The target was a thioesterase domain-containing protein: MSDDFKQQLQEAHAKGDYAPLLKLIPYAGLIGVECSRVGDDLLFKLPANKDNIGNPLLPAIHGGVIAGFMELSAALHLLIFTGAPGVPKIIDFSLDYLRAGQFRDTWARCQVCRQGRRVANVAVTAWQSTESEPIATARAHFKIDEPLKS

The starting antibody Fv, numbered sequentially along each chain, was: VH: EVQLVQSGAEVKKPGASVKVSCKASGYDVKMFAVHWVRQAPGQGLEWIGGIQPSIDYKKYRQKFQGRVTMTADTSTSTVYMELSSLRSEDTAVYYCARDGAMGVKKKSPNGFAVWGQGTLVTVSS VL: DVQVTQSPSSLSASVGDRVTITCRSSQSVTNYYGRSSLSWYLHKPGKAPQLLIYEASNRASGVPDRFSGSGSGTDFTLTISSLQPEDFATYYCMQSKRGQATFGQGTKVEIK

Here is the predicted structure of the unmutated complex.
């Protein structure tokens, strides 16, 4: 990561505004992902957008966009909150679609289940109405550099 | 300087609704969550819920689900809490408080460092 | 749901006394960053609550150094090393993990 990215991360934490950081990641702009802090959590939002609809006659979000949203959210979570020095590289991604994604805003929360020196396991939950009734859940493994010595 | 200024005291009858405002200044209201906390006479502090305006995310304590609505108007830098179906036990001082920044630096407090002055809501026949 | 219990519920003390208040959470309040989502507040009648300690052990800006916090996981302590006249108040701990908040029931510190 460049020194510019590290500076943007520090400013985002201080201001609570992650939008400038996300502009450095083109895929976040492509699907329209937003990110904000709530307490000690980071939450991700995929706003409703007709360009993300998989079937225009049945207004539901394209499954590939849901998958991309959840994968990106896991990568950003690792980058933002574990102090990783570089963009995490995906190793694998496993996704369970539980409910059709309606044409509405979608939120996601991540949890780091295990973090070793080189690999992190991240769980992702995505929902539209309530977190207890998710539309999808996922697990991902990321290759990471060792982010912290101490 | 960061400030939260709340609307004035309210007197309501049982069954009515009340909407309390919390006007933010000194920061971008969109960027931080705002929480609502109340204290009934002789009771401790009770968290009601919170809103993060930037992503329109809301979370309410379970006992208030169905009776409370939190909204934000970023054009006026104001957050609102509306409580419906009021009862006498809803008589309390209602506070808004801003969530803290993430604690990457020691000087960035994580917790409710900024509070409104409180709004007394009295529910009486 | 996380439950938070303070002990004692009240105490009487004199100016100059060392005061210790404990806070216990039903679940660990350690967040994803390895820090405790646990804060301490002072509350006097007619005033808004005042943040004293955040992340278990960090004093908020302007808080005197006689206030200190410690603990991790589920057990936390607020200590006032030498009680001053302005310290007679009700004290609350609060957990705030996962964007929710739970206050303890409060500890009233009264003059003896």
């Amino acid at each position: 990561m460049s020194d510019d990215f590290k500076q943007q991360l520090q400013e985002a934490h201080a201001k609570g505004d992650y939008a400038p950081l996300l502009k450095l990641i083109p895929y976040a702009g492509l699907i329209g992902v937003e990110c904000s802090r709530v307490g000690d959590d980071l939450l991700f939002k995929l706003p409703a957008n007709k360009d993300n609809i998989g079937n225009p006659l049945l207004p539901a979000i394209h499954g590939g966009v849901i998958a991309g949203f959840m994968e990106l959210s896991a990568a950003l979570h690792l980058l933002i909150f574990t102090g990783a020095p570089g963009v995490p590289k995906i190793i694998d991604f496993s996704l369970d679609y539980l409910r059709a994604g309606q044409f509405r805003d979608t939120w996601a929360r991540c949890q780091v289940c295990r973090q070793g020196r080189r690999v992190a396991n991240v769980a992702v939950t995505a929902w539209q109405s309530t977190e207890s009734e998710p539309i999808a859940t996922a697990r991902a493994h990321f290759k990471i550099d060792e982010p912290l010595k101490s | 300087e960061v400030q939260l200024v709340q609307s004035g005291a309210e007197v309501k009858k049982p069954g009515a609704s009340v909407k309390v405002s919390c006007k933010a200044s000194g920061y971008d209201v969109k960027m931080f969550a705002v929480h609502w906390v109340r204290q009934a006479p002789g009771q401790g502090l009770e968290w009601i819920g919170g809103i993060q305006p930037s992503i329109d995310y809301k979370k309410y304590r379970q006992k208030f689900q169905g009776r409370v609505t939190m909204t934000a108007d970023t054009s006026t830098s104001t957050v609102y809490m509306e409580l419906s179906s009021l009862r006498s036990e809803d008589t309390a001082v209602y506070y808004c408080a801003r969530d803290g920044a993430m604690g990457v630096k020691k000087k960035s407090p994580n917790g409710f460092a900024v509070w409104g002055q409180g709004t007394l809501v009295t529910v009486s026949s | 749901d996380v439950q938070v219990t303070q002990s004692p519920s009240s105490l009487s003390a004199s100016v100059g006394d060392r005061v210790t208040i404990t806070c216990r959470s039903s679940q660990s309040v350690t967040n994803y960053y390895g820090r405790s989502s646990l804060s301490w507040y002072l509350h006097k009648p007619g005033k808004a609550p005042q943040l004293l300690i955040y992340e278990a052990s960090n004093r908020a800006s302007g808080v005197p150094d006689r206030f200190s916090g410690s603990g991790s996981g589920t057990d936390f302590t607020l200590t006032i090393s030498s009680l001053q006249p302005e310290d007679f108040a009700t004290y609350y701990c609060m957990q705030s993990k996962r964007g929710q908040a739970t206050f303890g029931q409060g500890t009233k510190v009264e003059i003896k």

All structures and changes in binding described here were computed predictions, not laboratory measurements.

## Heavy Tyr57Phe and Asn110Gln

The double mutant heavy Tyr57Phe and Asn110Gln came out level with the starting design in the prediction. Phe57 lacked the hydroxyl that had hydrogen-bonded to target Arg109, but its ring still lay against target Val38 and Leu43 and also met Trp107. Heavy Gln110 rested against target Asp40, which the shorter asparagine had only grazed. Neither mutation was tested alone, and the start remained the working design.

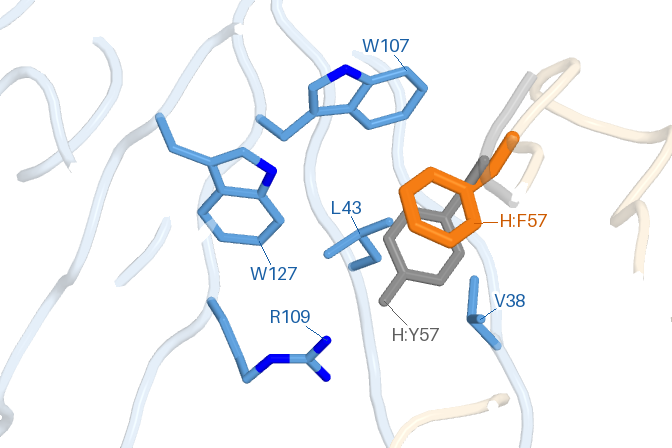
Heavy Tyr57Phe near target Val38, Leu43, Trp107 and Arg109, with the old side chain in gray, the new one in orange and target residues in blue. Throughout, dashed lines are the polar contacts of just the one model drawn; the text follows the consensus of the predictions, so the two can differ.

## Heavy Val34Met

Heavy Val34Met left computed binding about the same and was not kept. Neither side chain at this CDR-H1 position made steady contact with the target. Heavy Met102 lost its contact with target His13, at no apparent cost.

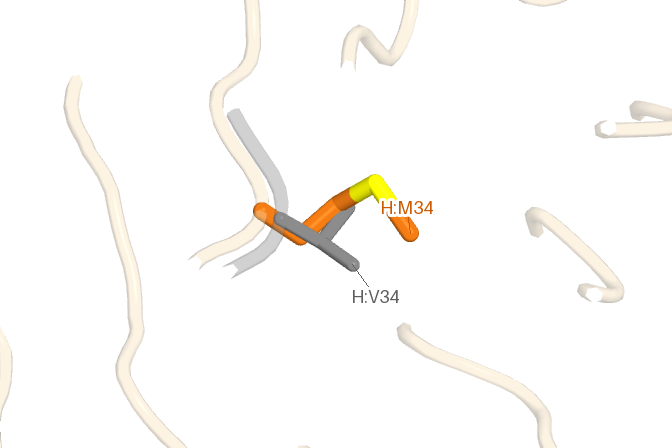
Heavy Val34Met, with no target residue close enough to be drawn.

## Heavy Asp56Trp

Computed binding went down with heavy Asp56Trp, and the mutant was set aside. Like aspartate, tryptophan only skirted target Lys45 and Trp107. Neighboring heavy Ile55 lost its backbone hydrogen bond to target Trp107, but other contacts formed, so the contacts did not clearly explain the drop.

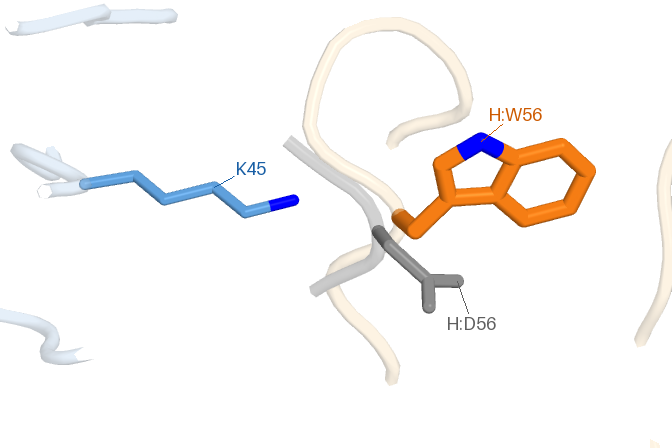
Heavy Asp56Trp beside target Lys45.

## Heavy Met31Gly

Heavy Met31Gly made little difference to the prediction, so methionine stayed. It had lain against the target's Gly16–Asp17 loop, whereas glycine only brushed target Lys15 and Gly16. That the whole side chain could go suggested it had contributed little.

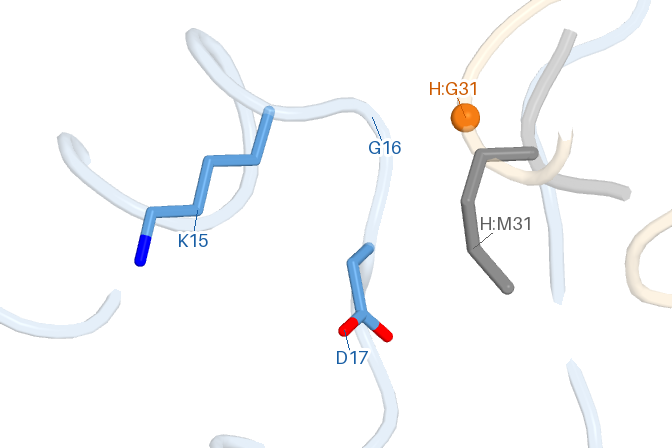
Heavy Met31Gly near target Lys15, Gly16 and Asp17.

## Heavy Asp99Val

The heavy Asp99Val mutant came out far behind in the prediction and was dropped. This CDR-H3 aspartate had hydrogen-bonded to the backbone of target Gly39, which valine's nonpolar side chain cannot do. That loss may have mattered, but the mutant could not be placed reliably on the target, leaving no new contacts to compare.

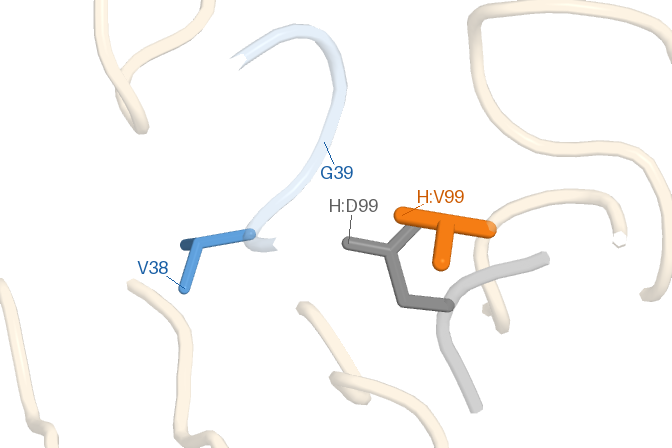
Heavy Asp99Val with target Val38 and Gly39.

## Heavy Ala101Tyr

With heavy Ala101Tyr, computed binding held steady and the working design stayed as it was. Alanine's backbone had hydrogen-bonded to target Arg37, while tyrosine made only glancing contact there. Heavy Ile55 again lost its bond to target Trp107, this time without penalty, making that loss a doubtful explanation for the heavy Asp56Trp result.

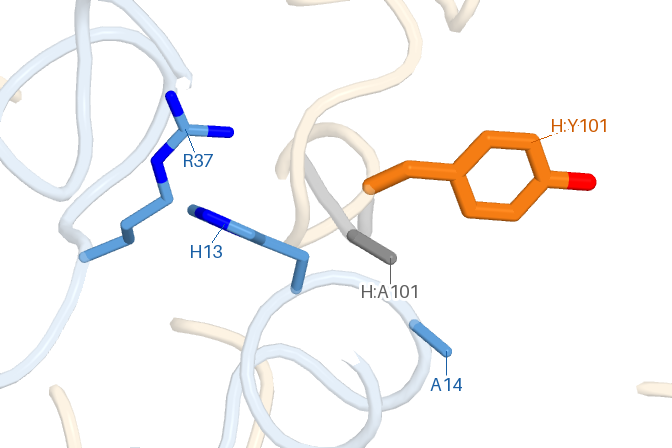
Heavy Ala101Tyr near target His13, Ala14 and Arg37.

## Light Tyr32Glu

Computed binding went up with light Tyr32Glu, and this mutant became the working design. The CDR-L1 tyrosine had leaned on target Gln111. Glutamate instead sat against target Val112 and hydrogen-bonded to its backbone, while neighboring light Tyr33 gained contact with target Thr82. A carboxylate is a good acceptor for a backbone NH, which probably suited it to this strand of the target.

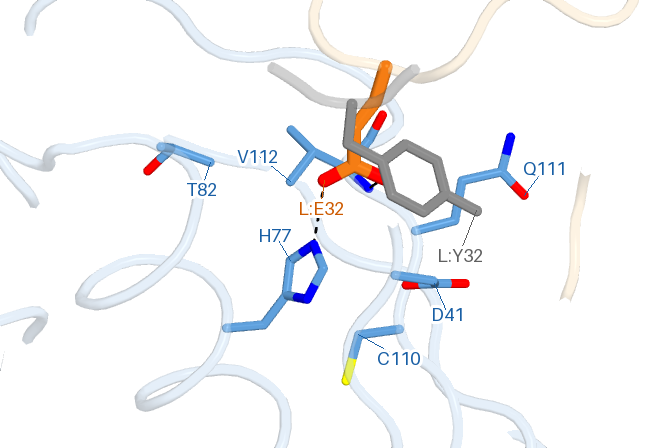
Light Tyr32Glu among target His77, Thr82, Gln111 and Val112.

## Heavy Ile55Val

Heavy Ile55Val was expected to hurt binding and was not adopted. From CDR-H2, isoleucine had spanned target Ser36, Leu43 and Lys45. Valine, one carbon smaller, no longer reached target Leu43 and lost the backbone hydrogen bond to target Lys45. The extra carbon seemed to help cover this patch of strands, and a new salt bridge between light Arg98 and target Asp41 did not compensate.

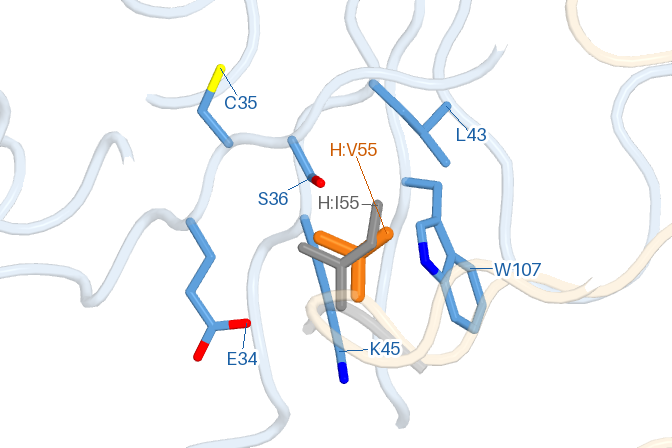
Heavy Ile55Val with target Ser36, Leu43, Lys45 and Trp107.

## Heavy Met102Asp

The prediction was essentially unmoved by heavy Met102Asp, which was left out. In the working design, methionine only grazed target Ala14, and aspartate found no lasting partner. With so little contact at stake, even a change from hydrophobic to charged appeared tolerable.

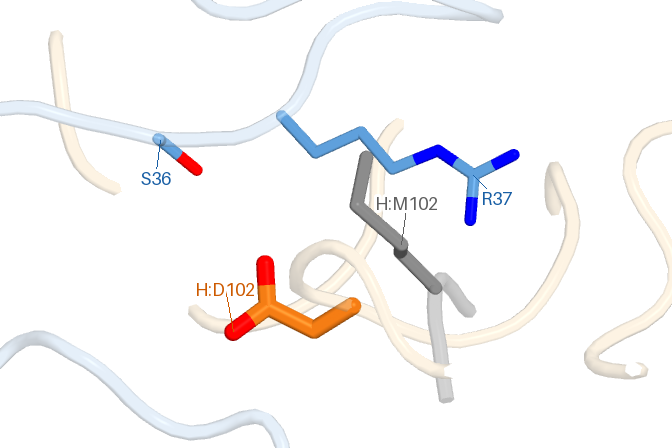
Heavy Met102Asp near target Ser36 and Arg37, with the old binder laid onto the new pose.

## Heavy Val104Arg

Heavy Val104Arg was expected neither to help nor to hurt, and valine was retained. It had no steady contact with the target. The longer arginine reached toward target Phe81, Thr82 and Gly83 but merely brushed them, and none offered a negative charge to pair with.

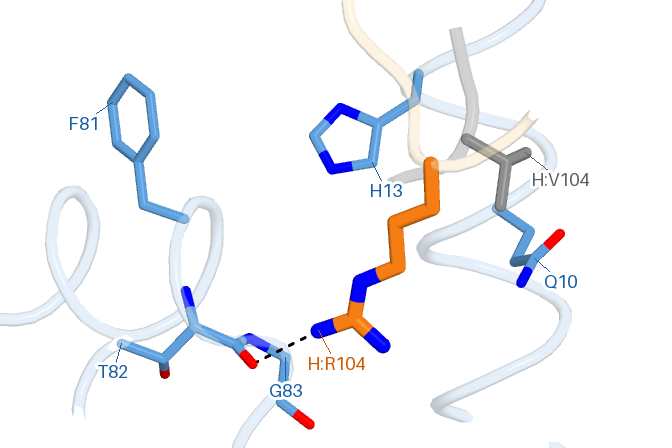
Heavy Val104Arg near target His13, Phe81, Thr82 and Gly83.

## Heavy Ile55Glu

Heavy Ile55Glu sent computed binding sharply down and was discarded. No dependable bound arrangement emerged, so the cause could only be inferred. Glutamate would put a charge where isoleucine had covered target Leu43, and nearby target Lys45 evidently did not rescue it. Together with the valine mutant, this pointed to a need for both hydrophobicity and reach.

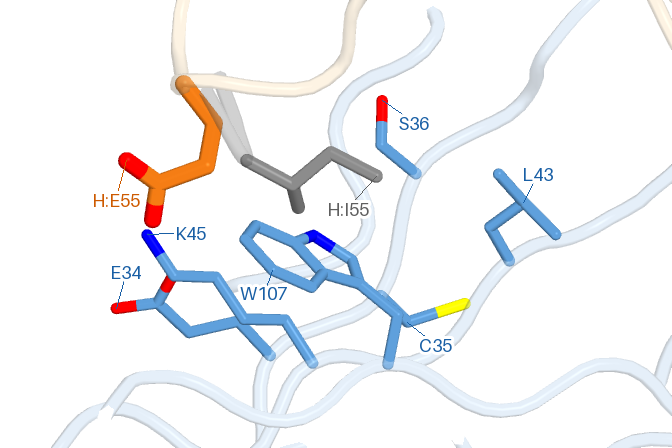
Heavy Ile55Glu laid onto the earlier design's pose, with target Ser36, Leu43, Lys45 and Trp107.

## Heavy Met31Tyr and light Tyr33Thr

Combining heavy Met31Tyr with light Tyr33Thr gave a mutant that came out ahead in the prediction, and both mutations entered the working design. Heavy Met31 had rested on target Asp17, while tyrosine covered target Gly16 as well and added a hydrogen bond to Asp17. Light Thr33 kept the old tyrosine's contact with target Phe81 but gave up Thr82. Light Glu32 now also met target Phe81, and heavy Val104 met target His13. The gain could have come from the new hydrogen bond, a better fit of CDR-L1 or both, since no mutant separated the pair.

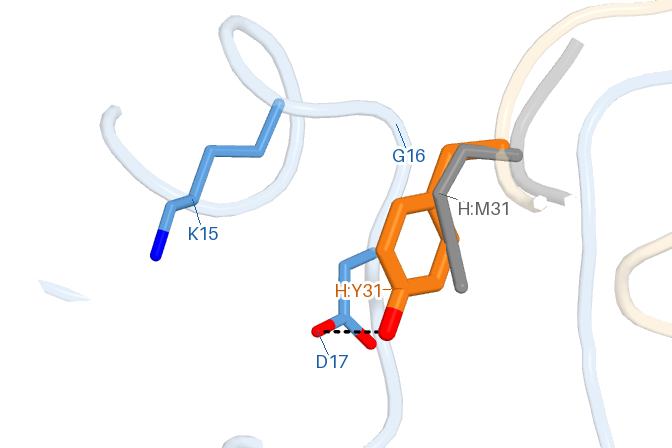
Heavy Met31Tyr beside target Lys15, Gly16 and Asp17.

## Light Glu32Tyr

Light Glu32Tyr, which restored the starting residue, fell far behind the working design in the prediction, so glutamate stayed. Glutamate had been hydrogen-bonding to target His77 and the Val112 backbone. Tyrosine lay against target Asp40, His77 and Phe81 without making those bonds, and light Thr33 lost touch with target Phe81. Glutamate had now been preferred in two backgrounds, suggesting that polar bonding mattered more here than aromatic surface.

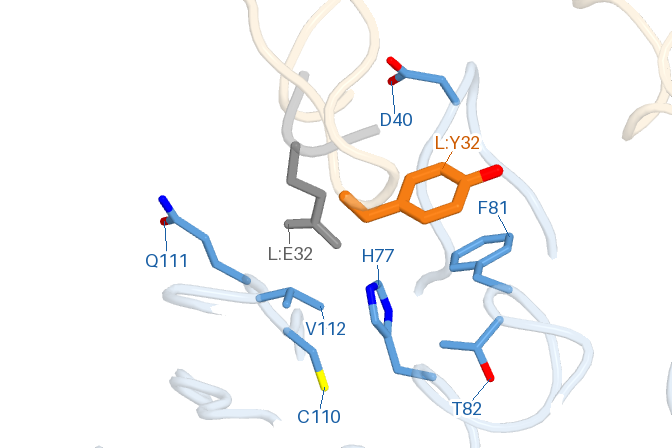
Light Glu32Tyr among target Asp40, His77, Phe81 and Val112.

## Heavy Asp99Lys

Heavy Asp99Lys lowered computed binding and was not carried forward. By this stage aspartate only skimmed target Gly39, as did lysine, so direct contact did not explain the loss. Elsewhere, heavy Met102 gained contacts with target Gly39 and Asp40, while heavy Val104 left target His13 and light Thr33 left target Phe81. Since valine had also hurt in the prediction, aspartate may have helped set the shape of CDR-H3.

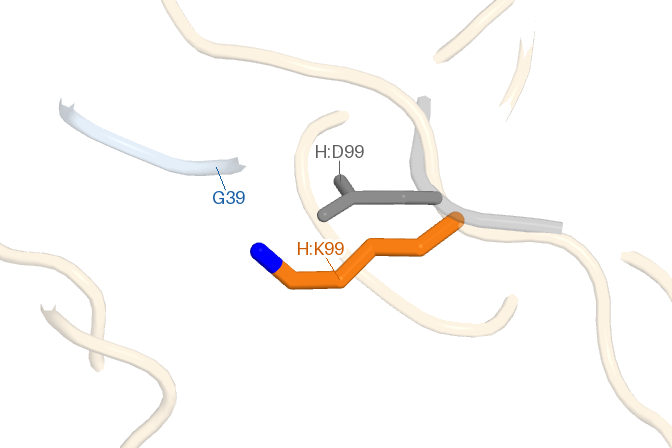
Heavy Asp99Lys near target Gly39.

## Heavy Ala33Glu

Heavy Ala33Glu was expected to help binding, and it joined the working design. Alanine had made no steady contact, whereas glutamate extended from CDR-H1 to lie along target Val38 and hydrogen-bond to the Gly39 backbone. As at light position 32, the likely benefit was a carboxylate reaching an available backbone NH. The gain came despite the loss of a salt bridge between light Arg98 and target Glu131.

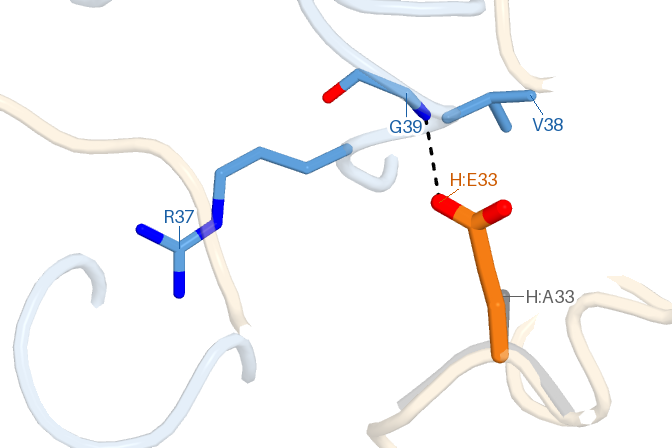
Heavy Ala33Glu beside target Arg37, Val38 and Gly39.

## Light Arg98Glu

The charge reversal light Arg98Glu finished about even in the prediction and was not kept. Both residues at this CDR-L3 position lay against target Arg109 and hydrogen-bonded through their backbone to target Asp40. Glutamate removed the repulsion with target Arg109 but sat near the negative target Glu131, and light Glu32 came close to target Asp41. One unfavorable charge pairing had probably been traded for others.

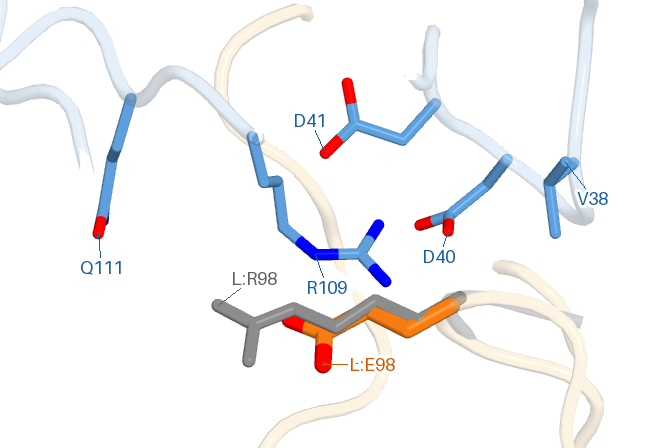
Light Arg98Glu near target Asp40, Asp41 and Arg109.

## The final design and what the target favored

The best design carried heavy Met31Tyr and Ala33Glu with light Tyr32Glu and Tyr33Thr. It came out far ahead of the start in the prediction, with a confidently modelled interface.

Its sequence was: VH: EVQLVQSGAEVKKPGASVKVSCKASGYDVKYFEVHWVRQAPGQGLEWIGGIQPSIDYKKYRQKFQGRVTMTADTSTSTVYMELSSLRSEDTAVYYCARDGAMGVKKKSPNGFAVWGQGTLVTVSS VL: DVQVTQSPSSLSASVGDRVTITCRSSQSVTNETGRSSLSWYLHKPGKAPQLLIYEASNRASGVPDRFSGSGSGTDFTLTISSLQPEDFATYYCMQSKRGQATFGQGTKVEIK

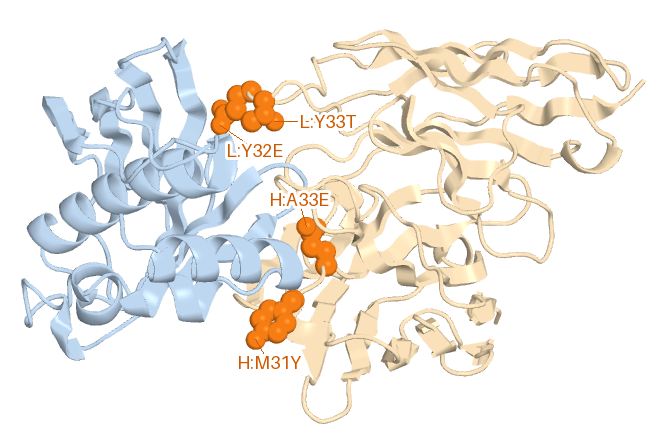
The final complex, with the target in pale blue, the binder in pale orange and the side chains that differ from the start as orange spheres.

The predictions favored acidic side chains long enough to reach the target's backbone. Light Glu32, bonded to target Val112 and also to His77, had the strongest support, followed by heavy Glu33 at target Gly39. They also favored tyrosine at heavy 31, against target Asp17, together with threonine at light 33, against target Phe81, though the evidence covered only the pair.

On the target strands around Leu43, the preference was for a hydrophobic side chain with isoleucine's reach at heavy 55, beside an aromatic ring at heavy 57. Heavy Gln52 and Ser54 hydrogen-bonded to target Ser36, while light Asn31, Ser37 and Lys97 engaged target Asp40. These polar positions were never varied, so their importance remained untested.

The predictions argued against shortening heavy Ile55 or making it acidic, putting tryptophan at heavy 56, returning tyrosine to light 32, and replacing heavy Asp99 even when its contact looked slight. The mutations tried at heavy 34, 101, 102 and 104 and at light 98 changed little. Every predicted gain came with a new hydrogen bond from a mutated side chain, while added bulk alone brought none.